# Designing a minibinder for TsaE

The target is the tRNA threonylcarbamoyladenosine biosynthesis protein TsaE from Spirochaeta thermophila.

Target sequence: MGRRIASRITAPVVVALYAPLGGGKTTLMRGLARGWGYDGPVTSPSYTIVTVYEGEVPIYHIDAYRIASEEDLIYLGLEDILYGDGIAVIEWAEKVKTLLPERHVSITIEVVDASRRKITVKEEGR

Starting binder sequence: PRIRIEPLADGSIRIRIGSIEAEMFVDEDGNLVVFIEVRDDDDDEEEEAYADFIGYIIQFFDRRLQ

All structures and binding effects described here come from computation, not from measurement.

## Strand and helix contacts

What do V33I and I54R do to the starting binder, the first parent sequence? Binder V33 rests against target K118, and helix residue I54 against target L28, G31 and L32.

Predicted affinity is lower, so neither substitution is kept. I33 adds target T120, but the binder shifts, and R54 moves to target G35 and W36, hydrogen bonding to the G35 backbone. A charged side chain probably suits the hydrophobic patch that I54 covers poorly.

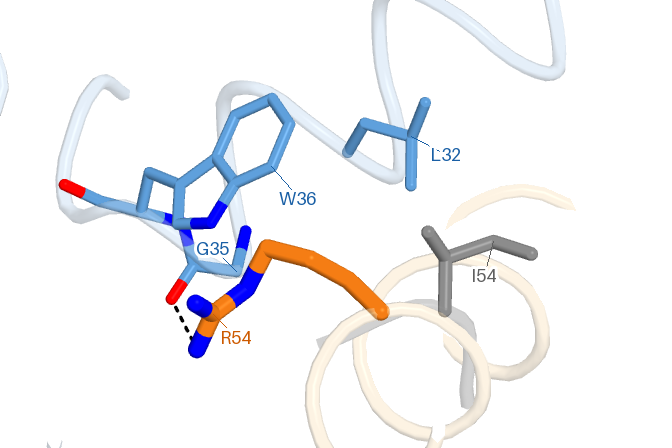
Binder I54R near target L32, G35 and W36, with the old binder overlaid on the new pose, the old side chain gray, the new one orange and target residues blue. In every panel, a dashed line is a polar contact in that particular model; some don't hold up in repeat predictions, and the text doesn't count them.

How do R63K and L65R fare? Binder R63 only grazes target S7, and L65 grazes target E123.

The pair is predicted to be harmless but no better, and the parent sequence stays. R65 forms a salt bridge with target E123, while K63 sits near the like charge of target R3. These effects may cancel, or both may be small.

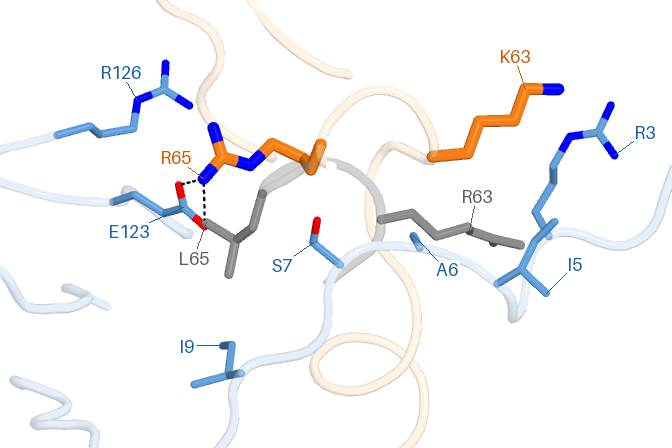
Binder R63K and L65R near target R3, S7 and E123.

What follows from E47D with Y50L? Binder E47 hydrogen bonds to target T27, and Y50 leans on the same threonine.

Predicted affinity hardly moves, and both are set aside. The shorter D47 loses the hydrogen bond, L50 keeps the T27 contact, and binder E48 gains a hydrogen bond to target R34 involving the backbone. Neither original side chain seems essential.

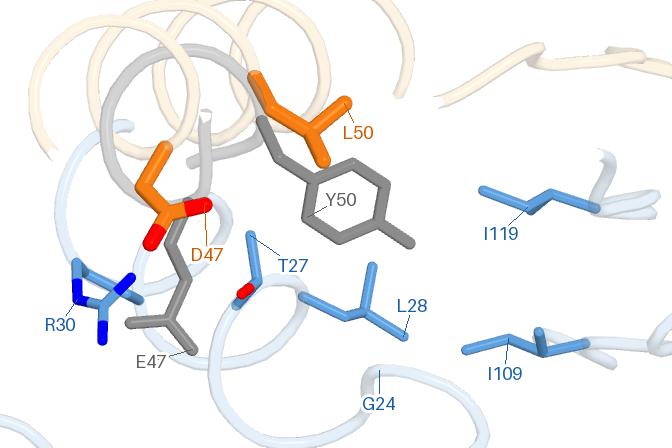
Binder E47D and Y50L near target T27, L28 and R30.

How does the binder respond to I3W and F35E? Binder I3 has no lasting target contact, while strand residue F35 lies against target V112 and K118.

No change in binding is expected, so the parent sequence stands. W3 makes no steady contact either, and E35 only brushes target R117 and K118. The ring at binder position 35 appears to contribute little.

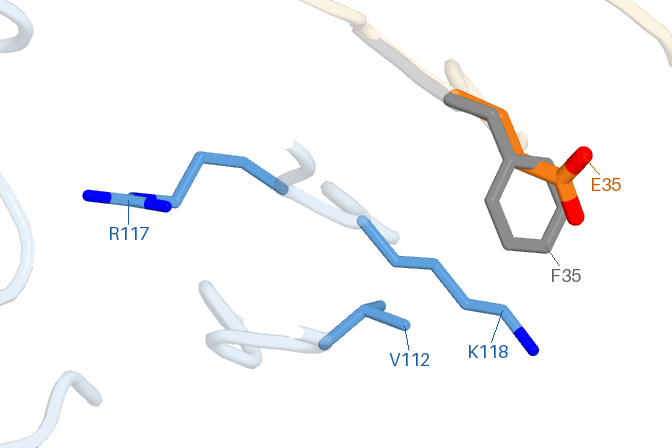
Binder F35E near target V112, R117 and K118.

What is the effect of V34Q with Y56T? Binder V34 pairs with target I119 through backbone hydrogen bonding, and Y56 has no steady target contact.

This round is predicted to impair binding severely and is discarded. The binder can no longer be placed reliably, so there are no new contacts to interpret. Glutamine may disturb the strand pairing, or threonine, which favors helices weakly, may unsettle the binder's fold.

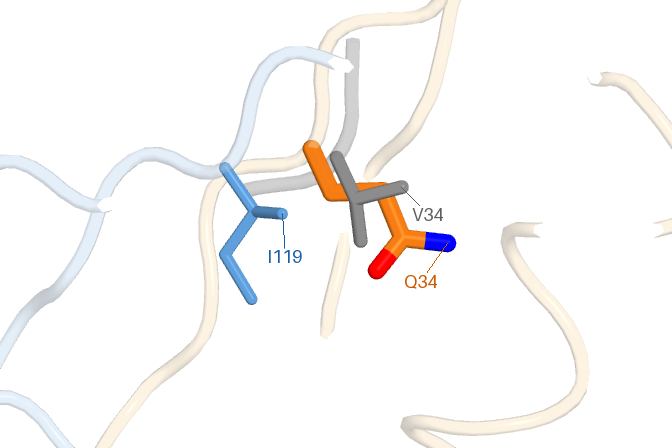
Binder V34Q with target I119.

## The helix end and the loops

What happens with D41P and D62F? Binder loop residue D41 grazes target R117, and D62, near the helix end, touches target S7 and R8.

Predicted affinity is higher, and both substitutions enter the parent sequence. The pose shifts, and F62 settles against target V13, W36 and V105, while P41 makes no lasting contact. Burying an aromatic ring among hydrophobic residues is the likeliest explanation, although proline could also stiffen the loop.

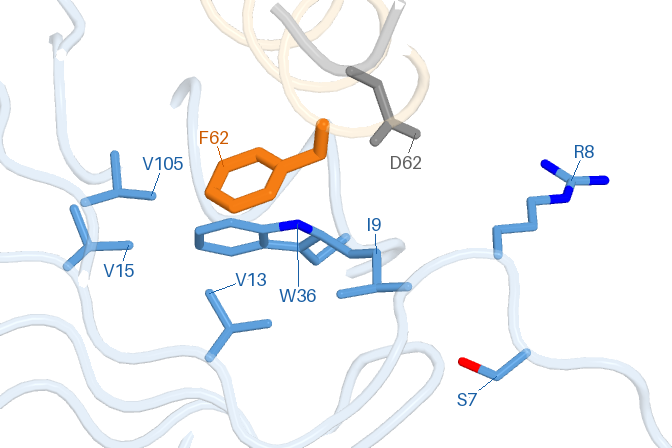
Binder D62F near target S7, R8, V13, W36 and V105.

Do V38T and Q66N alter the picture? Binder V38 makes a backbone hydrogen bond with target S115, and Q66 hydrogen bonds to target T10.

Together they are predicted to be harmless, without a gain, and are not retained. T38 preserves the backbone bond, which needs no particular side chain. N66 only skims target R8 and T10, suggesting that the terminal hydrogen bond is dispensable.

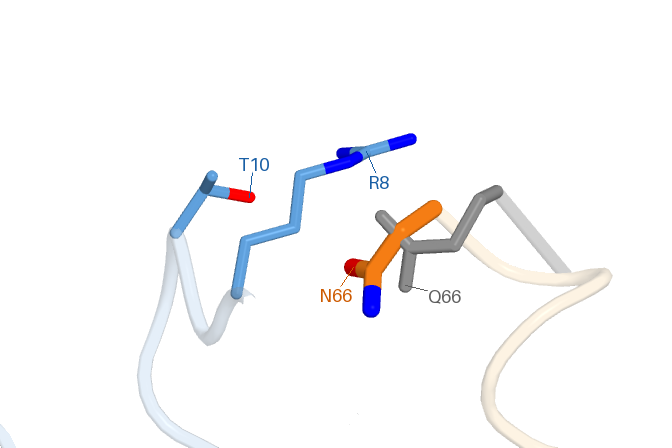
Binder Q66N near target R8 and T10.

What about L32A with F62H? Binder L32 meets target V121 through both backbone and side chain, and F62 sits against target V13, W36 and V105.

The pair is expected to hurt, leaving the parent sequence unchanged. A32 keeps only the backbone bond, and H62 trades the hydrophobic cluster for target I9 as the binder shifts. Both substitutions remove nonpolar packing, so either could be responsible.

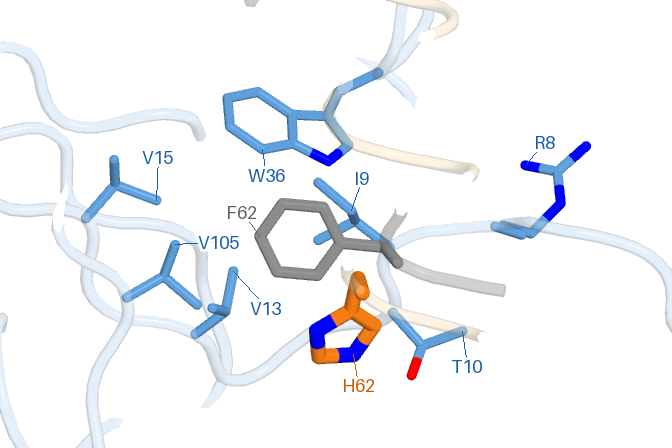
Binder F62H near target I9, V13, W36 and V105.

## Along the binder helix

How do L32Y and I54V compare with the parent sequence? Binder L32 packs against target V121, and I54 spans target L28, G31 and L32.

They are predicted to be harmful and are dropped. Y32 holds the backbone bond but loses the side-chain contact, and the smaller V54 reaches only target L28. A looser fit at one or both sites is a plausible cause.

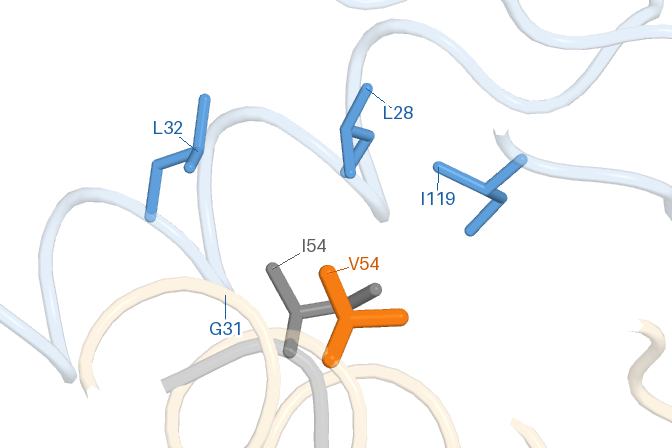
Binder I54V near target L28, G31 and L32.

What comes of N31V and F61M? Binder N31 touches target K122, and F61 lies on target V105 and V121.

Predicted affinity stays about level, so neither is adopted. V31 adds target T120, whereas M61 leaves both valines and just brushes target A6 and S7. The phenylalanine packing may be replaceable, or the new V31 contact may compensate.

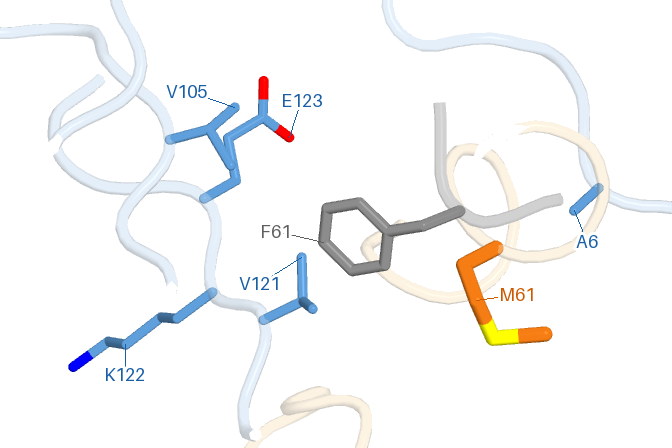
Binder F61M near target A6, V105 and V121.

What if the helix takes two tyrosines, I54Y and F61Y? Binder I54 covers target L28, G31 and L32, while F61 covers target V105 and V121.

This is predicted to impair binding, and the parent sequence remains. Y54 picks up target T27 and I119 but loses target L32, and Y61 keeps only V121. The ring at 54 may be too bulky to sit where isoleucine does, though Y61 could share the blame.

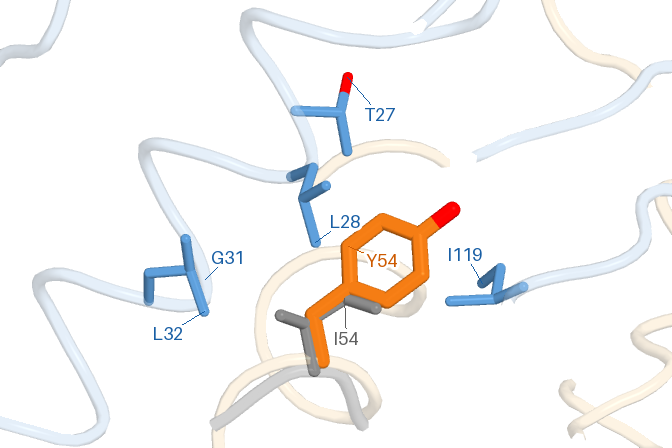
Binder I54Y near target T27, L28, G31, L32 and I119.

How do G55A and F61H turn out? Binder G55 makes a backbone hydrogen bond with target G31, and F61 contacts target V105 and V121.

Predicted affinity is much higher, and this becomes the parent sequence. A55 keeps the backbone bond and adds packing against target R34, while H61 stays on target V121 and hydrogen bonds to target E123. Alanine probably steadies the helix, and histidine offers the nearby carboxylate a polar partner, but their contributions cannot be separated. Binder E47 loses its bonds to target T27 and R30 along the way.

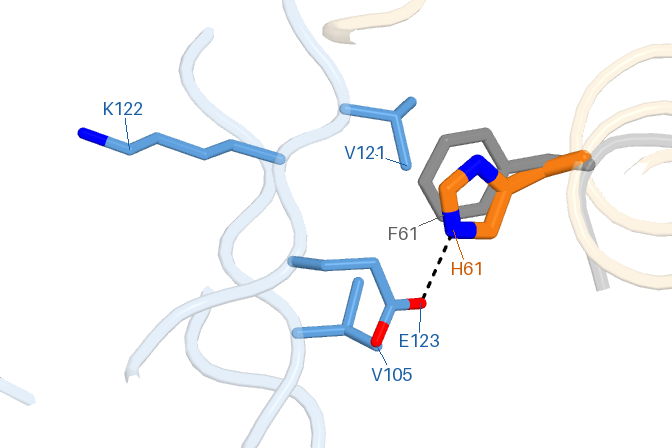
Binder F61H near target V105, V121 and E123.

What do I36A and L65R do here? Binder I36 shares a backbone bond with target R117 and packs against it, and L65 now rests on target E123.

The substitutions are predicted to be harmless but bring no benefit, and are left out. A36 retains the backbone bond alone. R65 again forms a salt bridge with E123 without a net gain, perhaps because an exposed charge pair competes with water.

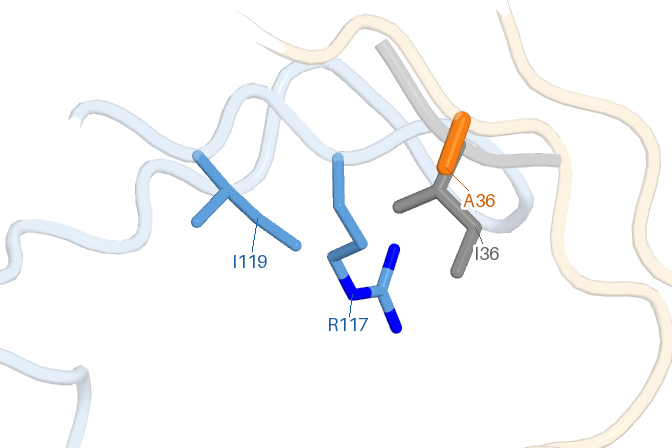
Binder I36A near target R117 and I119.

What results from I54L with A55D? Binder I54 touches target L28, G31 and L32, and A55 meets target G31 and R34.

Predicted affinity is lower, so the parent sequence is kept. L54 contacts target T27 and L28, giving up G31 and L32. D55 loses the backbone bond and touches target R34 without forming a salt bridge. This close approach between helices probably depends more on shape than on charge.

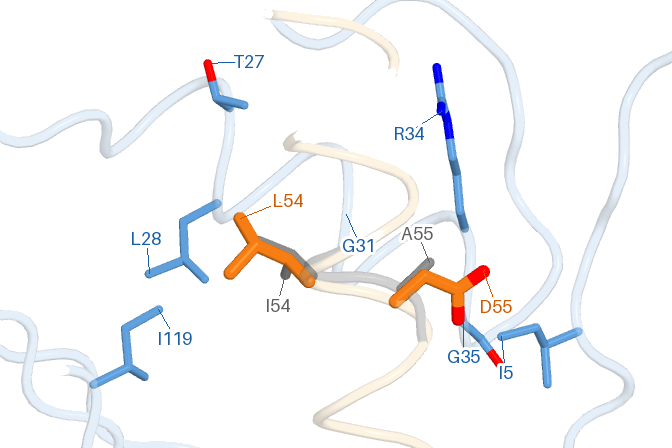
Binder I54L and A55D near target T27, L28, G31 and R34.

## The strand edge and the helix face

How does the design take E37Q and F62L? Binder E37 lies against target S115 and R116, and F62 against target T10, V13 and V105.

The pair is expected to hurt badly and is rejected. Q37 keeps only R116, L62 keeps only V105, and binder I54 slips off target G31 and L32. Leucine may be too small to replace the ring, and removing a negative charge beside target R116 may add to the cost.

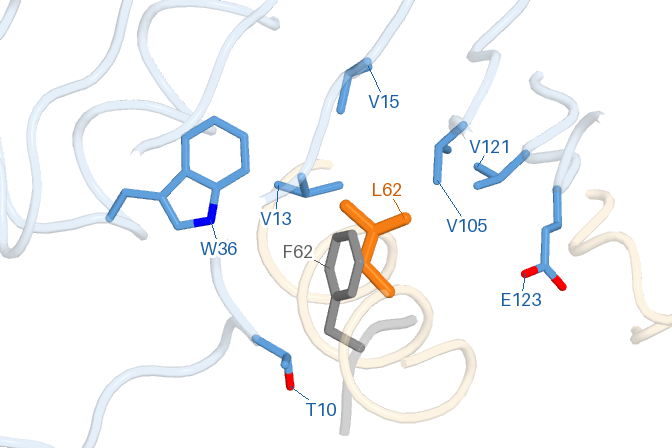
Binder F62L near target T10, V13 and V105.

What changes with F35Y and E37R? Binder F35 touches target K118, and E37 touches target S115 and R116.

This round is predicted to be harmful, and neither substitution goes forward. Y35 holds the K118 contact, but R37 loses S115 and the pose shifts. Since position 35 tolerates glutamate in an earlier round, the likelier cause is the positive charge placed beside target R116.

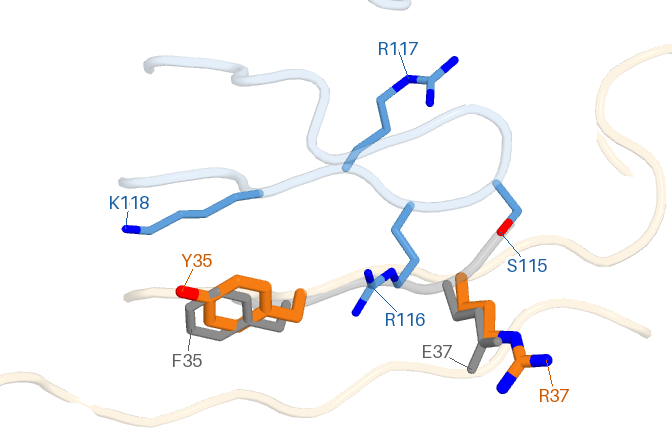
Binder F35Y and E37R near target S115, R116 and K118.

What is the outcome of E37W with E48M? Binder E37 contacts target S115 and R116, and E48 forms a salt bridge with target R34.

Predicted affinity is far lower, and the parent sequence holds. W37 touches only R116, M48 moves to target T27 and R30, and the displaced binder loses its L32 packing on target V121. Removing two acids that face arginines probably weakens the electrostatic match.

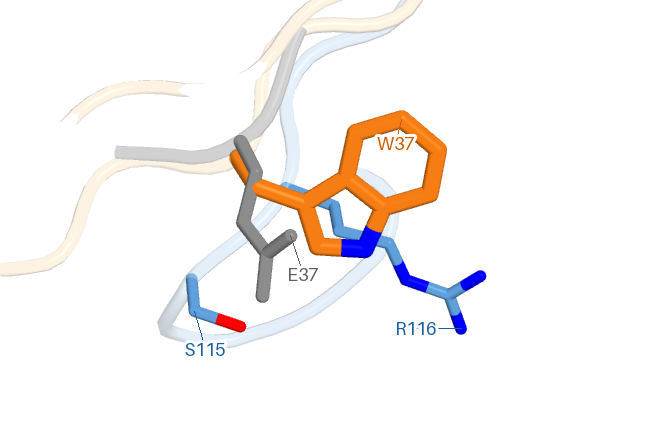
Binder E37W near target S115 and R116.

Do E47Q and F53Y make a difference? Binder E47 now only grazes target T27 and R30, and F53 grazes target I119.

Binding is expected to stay much the same, and neither is kept. Q47 remains peripheral, and Y53 has no steady contact. Binder E37 also loses its packing on target S115 and R116 here, so that packing alone does not explain the results at position 37.

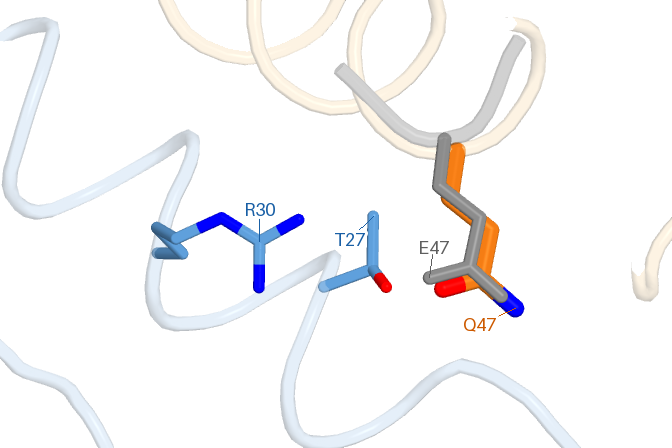
Binder E47Q near target T27 and R30.

## What TsaE wants from a binder

The best design carries D41P, G55A, F61H and D62F. Its interface is modelled with confidence, and its predicted affinity is far higher than that of the starting binder.

Final binder sequence: PRIRIEPLADGSIRIRIGSIEAEMFVDEDGNLVVFIEVRDPDDDEEEEAYADFIAYIIQFHFRRLQ

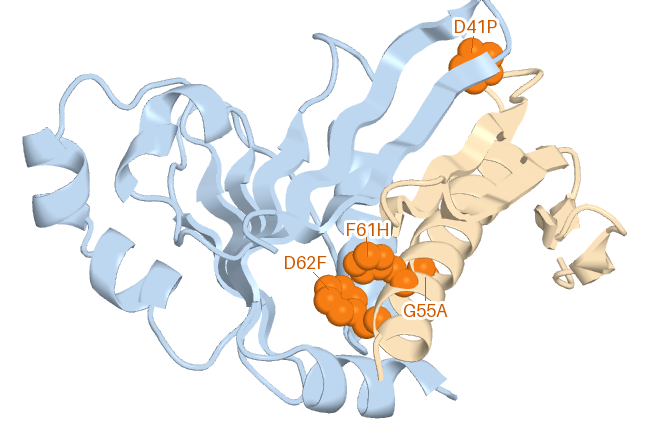
The final complex, with the target pale blue, the binder pale orange and side chains that differ from the start as orange spheres.

The predictions favor a strand whose backbone at binder positions 32, 34, 36 and 38 pairs with target V121, I119, R117 and S115, preferably with leucine at 32 and valine at 34. On the binder helix, they favor isoleucine at 54 against target L28, G31 and L32, small alanine at 55, histidine at 61 beside target E123, and phenylalanine at 62 against target V13 and V105. Glutamates at binder positions 37 and 48, near target R116 and R34, appear worth keeping, while binder positions 35, 47, 50 and 65 seem tolerant.

Every substitution comes paired with another, so these preferences are inferences. The predictions argue against changing the size or branching at binder position 54, putting charge at 54 or 55, shrinking the side chain at 62 or making it polar, and removing the acid at 37.